# Designing a minibinder against a nuclease A inhibitor-like protein

A tryptophan sits on a loop of the target, offering a broad aromatic surface among polar neighbors. The target is a nuclease A inhibitor-like protein from Oscillatoriales, possibly a single domain of it, and the binder is a helical miniprotein of 93 residues. All structures and outcomes here are computed, and none has been checked by experiment.

Target sequence: MTQSITEELANLTQDLLWMSEADYPWEVVSYDCSNVTPENLLEQSNLPSDTLIKTVTIERFFAPALREQSWHNEEERATRNRFQQLFNFLNEQLNDLIVYRFGEVEIDVYVLGTVEDKTVGLKTTLVET

Starting binder: PEKGKELWRLVRKFRKAHEAGDYEEVEKVKKEVLEKAEKVGMDVELAKELLDLIEKYEDRVKDAYYHFLQTVKKKYPELWKDFEEGIKEVMKQ

A model of the two together, with the target as the first chain:
């Protein structure tokens, strides 16, 4: 089950980019415990110990990517549809969904949920000057 | 390349003036963006349309701003390289 979820997350996010001031790919992440915390993630990173951490719901995080905009062209509408598919998959397959944001300006983002005593999800980086 | 970075700085300034509700600054910077767009070879009418989206959709200013950036990336890839350099300079601050 966990392996098929990670494979589908990779398929859903292939060449998918979050709109920010820079383009970073999504990375599938998996942890053998259900109690991953932002502090654990920070300790395992190369980020400073005083890095700003913000926690947001998956709904609030995805809202900009899911909005339909009158100015969207075909490519932008397709991207919005792909994010809708990803959002639905996450909600259908994972429990206790949460988003952690690390840093300012250059922000590491983890979208995480639990399944069977494991934590699974996605990581990317955003640039917001 | 300096002209392209300056254009990006003006577009970012326009976005921030909108986020702050500083409408006098918005009008001033809009003129500066259009003048610089012409100098770097960006279609001035396109630039105006993109800025108008930012003004029209005050509750989603960043969405319209990112649309501006993606439009430059697609239609003016050499100008986009200059934007990227400007962004990287701010990231180092």

At the outset, the binder's Leu53, Tyr57, Asp63, Ala64 and His67 surround that tryptophan, Trp71. A second cluster, Arg15, Tyr65, Tyr66, Leu69 and Ile87, meets the target's Glu21, while helices 1 and 5 flank its terminal Thr129. A script chooses the edits, and each candidate is compared with the baseline, the best design so far.

## Helix 1 and the loop before helix 4

The first candidate changes the binder's Arg9 to Phe, and the calculation has no real preference. Neither side chain keeps steady contact with the target from this spot on helix 1, which may be why even so different a residue matters little. Arg9 stays.

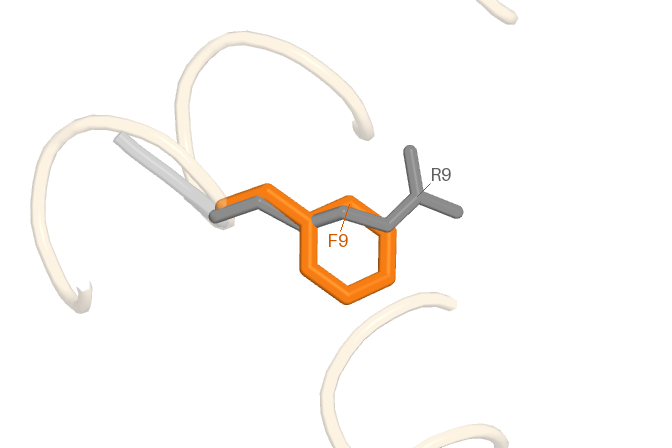
Arg9 to Phe, with the old side chain in gray and the new in orange; target residues, blue in the close-ups, are too distant to appear here. In every panel, a dashed line is a polar contact in that particular model; some don't hold up in repeat predictions, and the text doesn't count them.

Changing Arg60 to Lys, in the binder's loop, is neutral by the score. Lysine preserves the positive charge and the hydrogen bond to the target's Gln69, and it also leans on Trp71. It appears to be a fair substitute, but a tie leaves the baseline as it is.

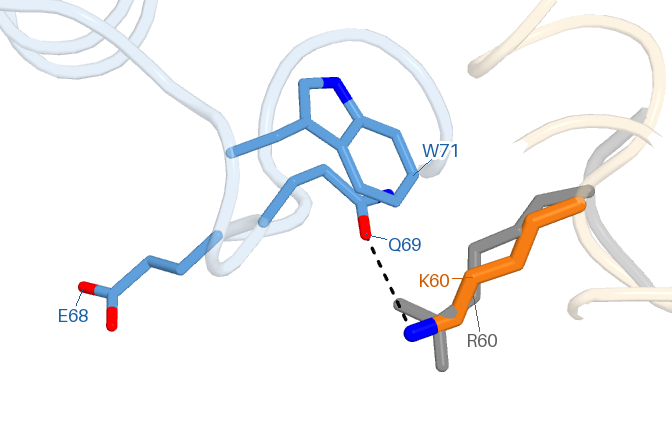
Arg60 to Lys, beside the target's Glu68, Gln69 and Trp71.

Arg15 to Phe together with Arg60 to Met is predicted to impair binding. On helix 1, phenylalanine cannot replace the salt bridge to the target's Glu21. Methionine rests against the target's Arg67 but gives up the hydrogen bond to Gln69, and the binder's Asp63 loses its polar links to both. Either edit could be responsible, and neither is kept.

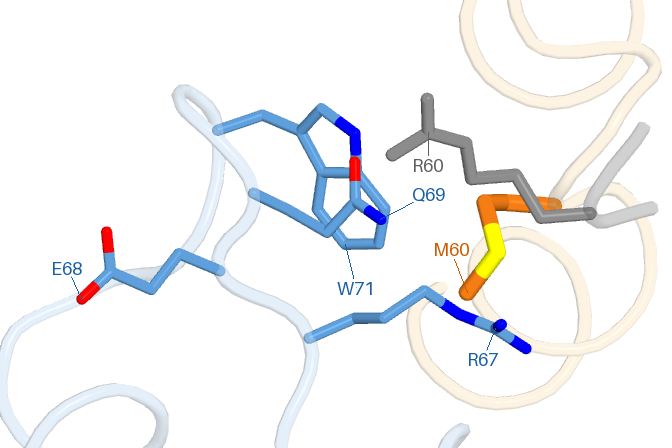
Arg60 to Met, with the target's Arg67, Glu68, Gln69 and Trp71.

## Along helices 3, 4 and 5

Tyr66 to Lys, on the binder's helix 4, is computed to be unfavorable. The tyrosine lies across the target's Met19, Ser20 and Glu21. Lysine still reaches Met19 and Ser20 and forms a salt bridge with Glu128, but it leaves Glu21, as does the binder's Arg15. The new charge pair seems a poor trade for the ring and the arrangement around it.

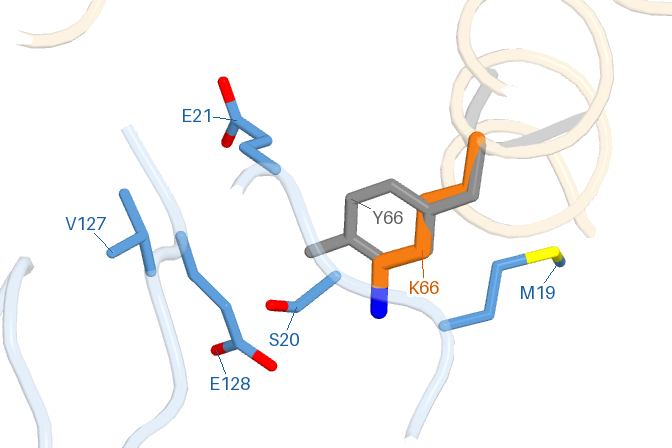
Tyr66 to Lys, near the target's Met19, Ser20, Glu21 and Glu128.

With Trp80 changed to Tyr on helix 5, the binder is far less likely to bind, by the model. Both rings only graze the target's Glu21. The losses appear elsewhere: the binder's Tyr57 drops its hydrogen bond to Ser70 and Ala64 leaves Trp71, although Arg60 gains contact with Arg67. Such distant effects suggest that the large tryptophan supports the binder's own shape, and it stays.

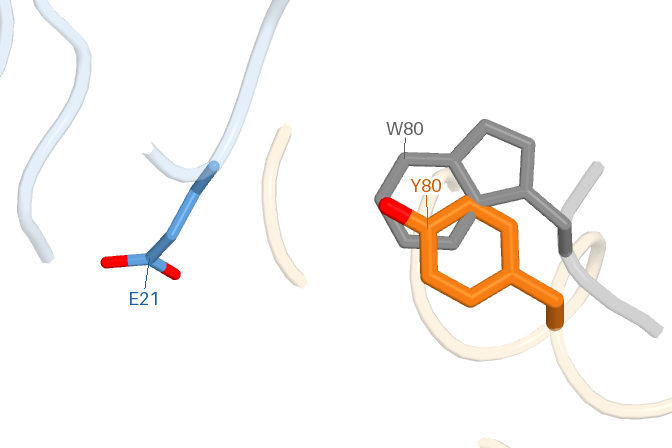
Trp80 to Tyr, next to the target's Glu21.

The next candidate, Glu55 to Ile on helix 3, is superior by the score. Neither residue has a steady partner on the target, so the contacts do not explain the gain. Removing an acid might help against an acidic target, but that is conjecture. Ile55 joins the baseline.

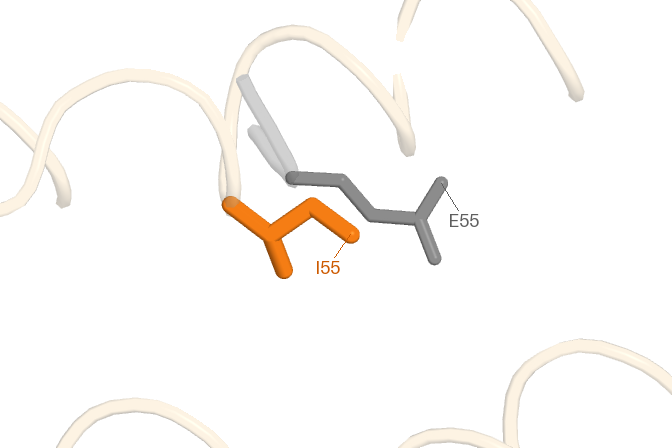
Glu55 to Ile, with no target residue near enough to draw.

The calculation disfavors His67 to Tyr, on the binder's helix 4. Histidine sits against the target's Trp71 and hydrogen-bonds to Glu76. Tyrosine touches both but makes no such bond, and the binder's Asp63 and Ala64 lose contact with Trp71. The larger ring probably fits this space less well, and His67 remains.

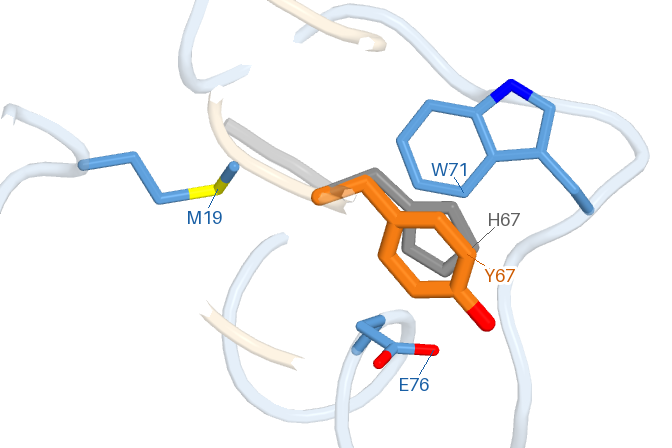
His67 to Tyr, among the target's Met19, Trp71 and Glu76.

Trimming Val90 to Ala on helix 5 is predicted to weaken binding. Both residues touch the target's Thr129, but a lone methyl group offers less surface. The position may need more side chain than alanine supplies, and the edit is dropped.

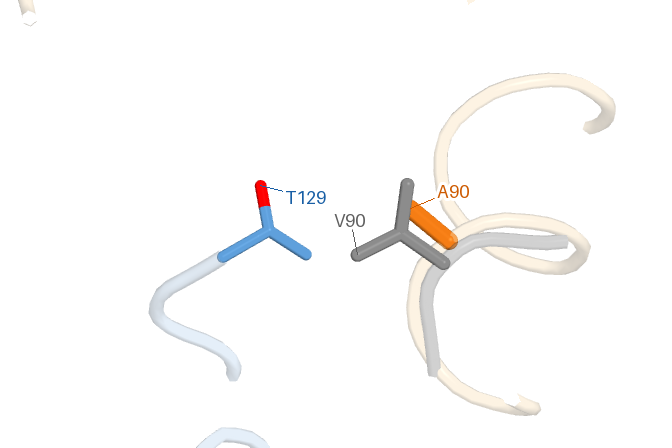
Val90 to Ala, beside the target's Thr129.

Gln70 to His, on helix 4, proves inferior by the score. Glutamine only brushes the target's Met19, and histidine adds equally faint contact with Glu75 and Glu76. These marginal contacts give no clear reason for the decline. The baseline keeps Gln70.

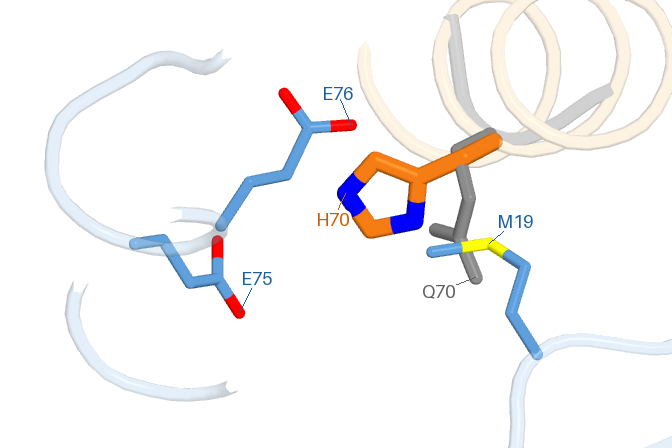
Gln70 to His, near the target's Met19, Glu75 and Glu76.

## Facing the target's loop from Arg67 to Trp71

Lengthening Asp63 to Glu, near the start of the binder's helix 4, is predicted to improve binding. The salt bridge with the target's Arg67 and the contact with Trp71 both survive. The hydrogen bond to Gln69 goes, but glutamate now reaches Met19 and Pro64, and the binder's Arg60 settles against Trp71. The extra methylene plausibly adds nonpolar contact while preserving the charge pair. Glu63 is carried forward.

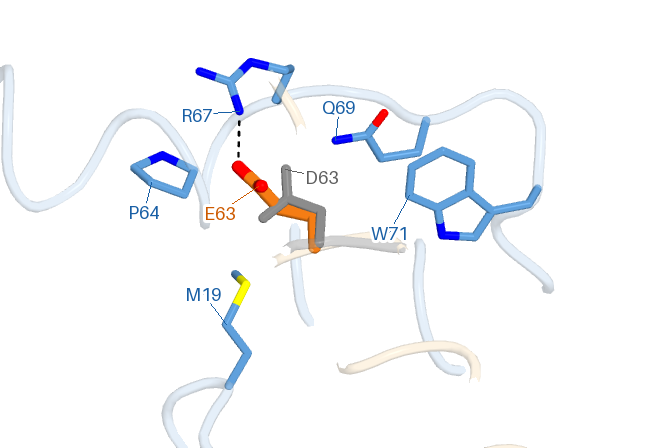
Asp63 to Glu, with the target's Met19, Pro64, Arg67, Gln69 and Trp71.

A candidate pairing Leu53 to Lys with Asp59 to Asn is strongly disfavored by the calculation. Lysine on helix 3 still touches the target's Trp71, but brings a charge to a nonpolar contact. In the binder's loop, asparagine loses the aspartate's light touch on Arg67. The binder's Arg60 shifts toward Arg67 and Gln69, and both it and Glu63 leave Trp71. The edits' effects cannot be separated, and both are discarded.

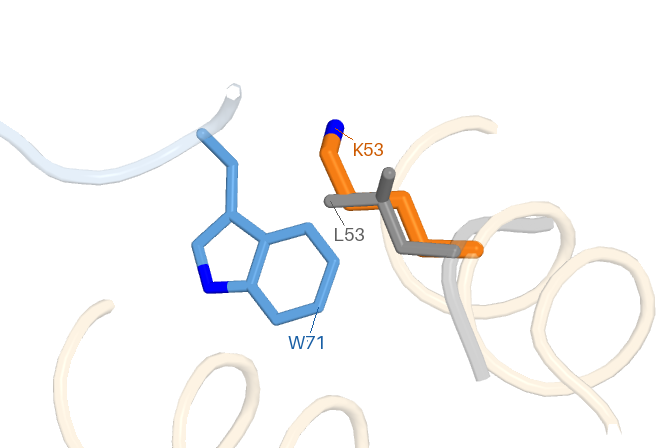
Leu53 to Lys, against the target's Trp71.

On its own, Asp59 to Gln is computed to be highly unfavorable. The model cannot place this binder on the target with confidence, so there are no new contacts to read. Aspartate only skims the target's Arg67, yet both candidates that neutralize it fare badly. Its charge, or a role in shaping the loop, may matter more than that contact suggests. Asp59 is retained.

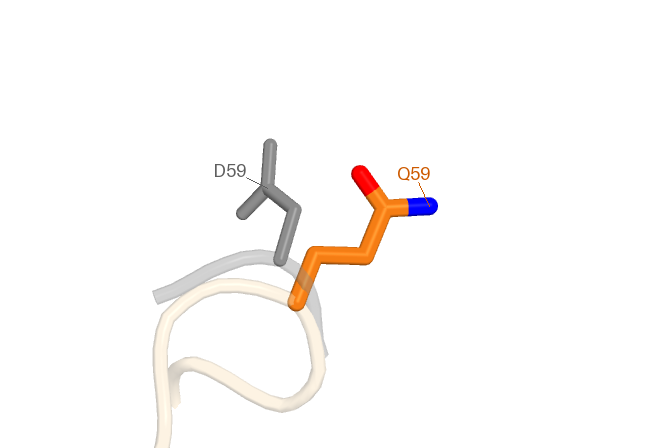
Asp59 to Gln, with no target residue within drawing range.

Reversing a charge with Arg60 to Glu makes the binder less likely to bind, by the model. The arginine lies close to the target's Arg67, so an acid might seem the better match. Glutamate keeps the hydrogen bond to Gln69 but loses contact with Trp71, as do the binder's Tyr57 and Ala64. Given the earlier tie with lysine, a long positive side chain, which can pair with an aromatic ring, appears to suit this spot. Arg60 stays.

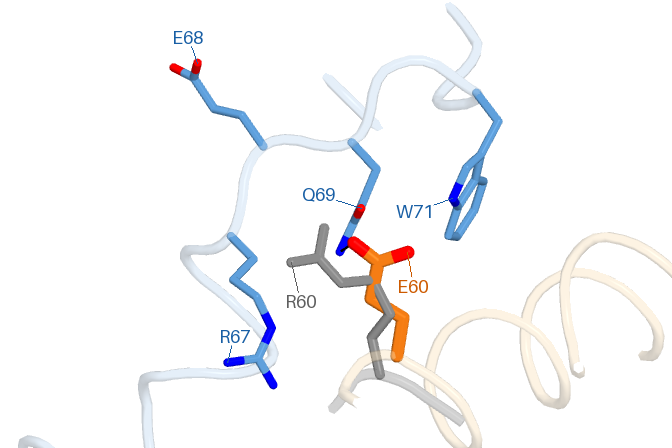
Arg60 to Glu, beside the target's Arg67, Glu68, Gln69 and Trp71.

## Across the interface, from Thr129 to Met19

Glu58 to Pro combined with Val90 to Glu is favored by the calculation. The binder's position 58 has no steady target contact either way, but its neighbor Tyr57 regains a hydrogen bond to Ser70, perhaps because proline stiffens the loop. Glu90 touches the target's Thr129 as valine did, and offers more side chain than alanine. Neither edit is tested alone, so the credit cannot be assigned, and both enter the baseline.

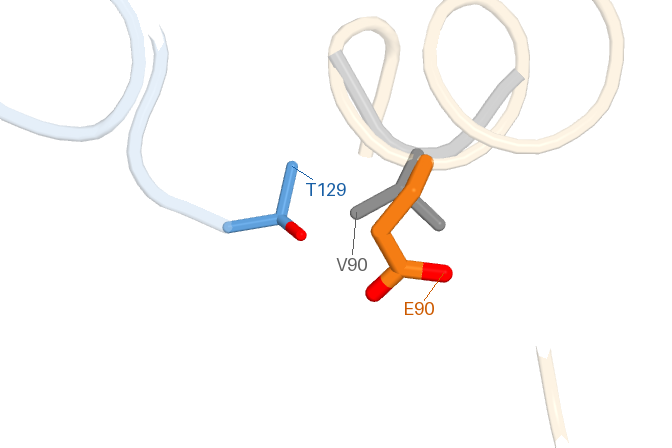
Val90 to Glu, next to the target's Thr129.

Leu53 to Ile with Gln70 to His leaves predicted binding about the same. Isoleucine maintains the nonpolar contact with the target's Trp71. Histidine rests on Glu76, where glutamine now has no steady partner, and the binder's Arg60 picks up Arg67. His70 was unfavorable alone, so either Ile53 offsets it or the newer baseline tolerates it. Neither edit is adopted.

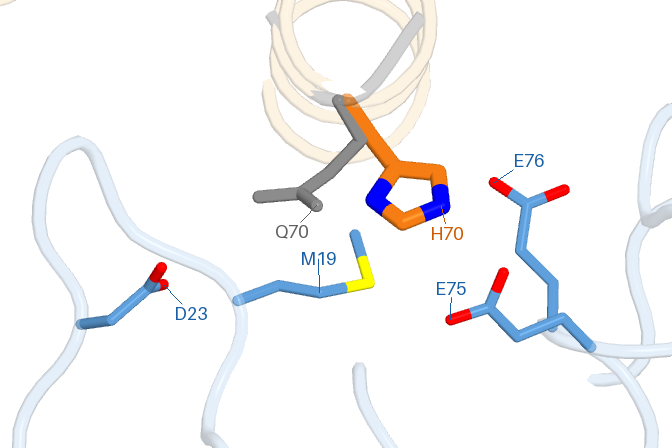
Gln70 to His, with the target's Met19, Asp23, Glu75 and Glu76.

The candidate with Lys74 to Val and Met91 to Leu is inferior by the score. Valine on helix 4 cannot form the lysine's salt bridge with the target's Glu75. On helix 5, methionine spans the target's Val105, Glu106 and Val127, whereas the shorter, branched leucine reaches only Val127. Either loss could explain the result, and both original residues remain.

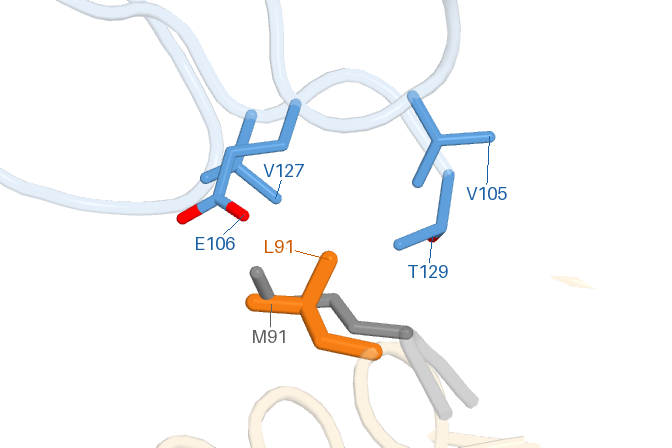
Met91 to Leu, near the target's Val105, Glu106, Val127 and Thr129.

Trp80 to Lys is predicted to impair binding severely. Lysine forms a salt bridge with the target's Asp23, and the binder's Trp8 gains a hydrogen bond to Glu21. However, the binder's Arg15 loses its salt bridge to Glu21, Arg12 its bond to the Thr129 backbone, and Tyr57 its bond to Ser70. As with tyrosine here, the scattered changes point to a structural role for Trp80, which is kept.

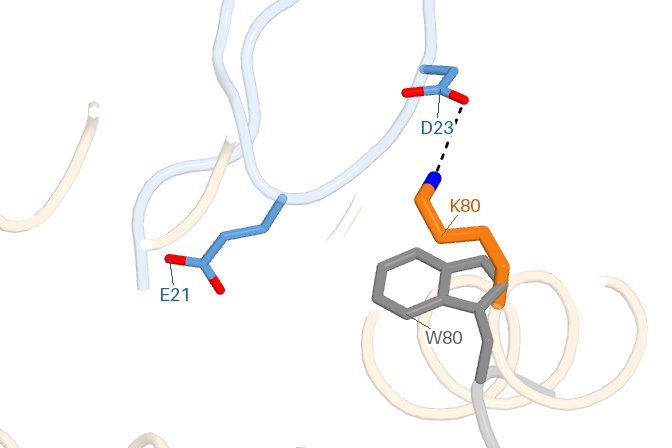
Trp80 to Lys, with the target's Glu21 and Asp23.

Combining Leu53 to Lys with Tyr66 to Lys is computed to be very unfavorable. The binder's Lys53 still touches Trp71, while Lys66 keeps contact with Met19 and Ser20 and adds a hydrogen bond to the Met19 backbone. The contacts alone do not explain the drop. Lys66 was already unfavorable on an earlier baseline, and placing charges at both of these largely nonpolar contacts may compound the cost. The baseline stands.

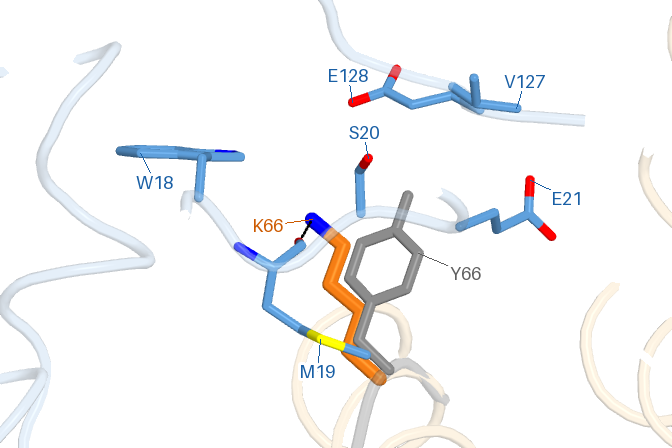
Tyr66 to Lys, among the target's Trp18, Met19, Ser20, Glu21 and Glu128.

## What the target wants from a binder

The best design carries Glu55 to Ile, Glu58 to Pro, Asp63 to Glu and Val90 to Glu. It is far superior to the start by the score, and its interface is predicted with confidence.

Final binder: PEKGKELWRLVRKFRKAHEAGDYEEVEKVKKEVLEKAEKVGMDVELAKELLDLIIKYPDRVKEAYYHFLQTVKKKYPELWKDFEEGIKEEMKQ

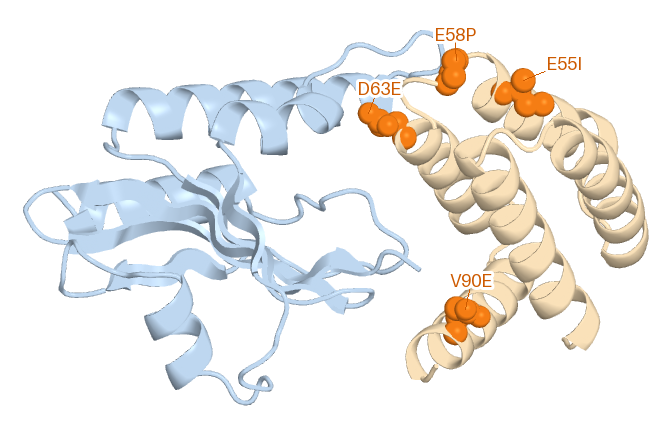
The final complex, with the target in pale blue, the binder in pale orange and the side chains that differ from the start as orange spheres.

The predictions favor a close fit around the target's Trp71, with a nonpolar residue at binder position 53, a long positive one at 60 and histidine at 67, alongside Tyr57 and Ala64. At 63 they prefer glutamate, which pairs with the target's Arg67 while reaching Pro64 and Trp71.

Elsewhere, the favored design meets the target's acids with positive side chains: Arg15 to Glu21, Lys62 to Glu128, Lys73 to Asp23 and Lys74 to Glu75. The binder's Tyr65 hydrogen-bonds to Glu21, and the Tyr66 ring covers Met19 and Ser20. Arg12, Lys16 and Glu90 meet the target's Thr129, while the long Met91 lies across Val105, Glu106 and Val127. Several of these roles rest on modelled contacts alone.

The calculations argue against replacing Trp80 or neutralizing Asp59, although both hardly touch the target. They also disfavor lysine at 66, tyrosine at 67, an acid at 60, alanine at 90 and, judging only from paired edits, lysine at 53. A new salt bridge is not expected to help when it comes at the expense of the surrounding fit.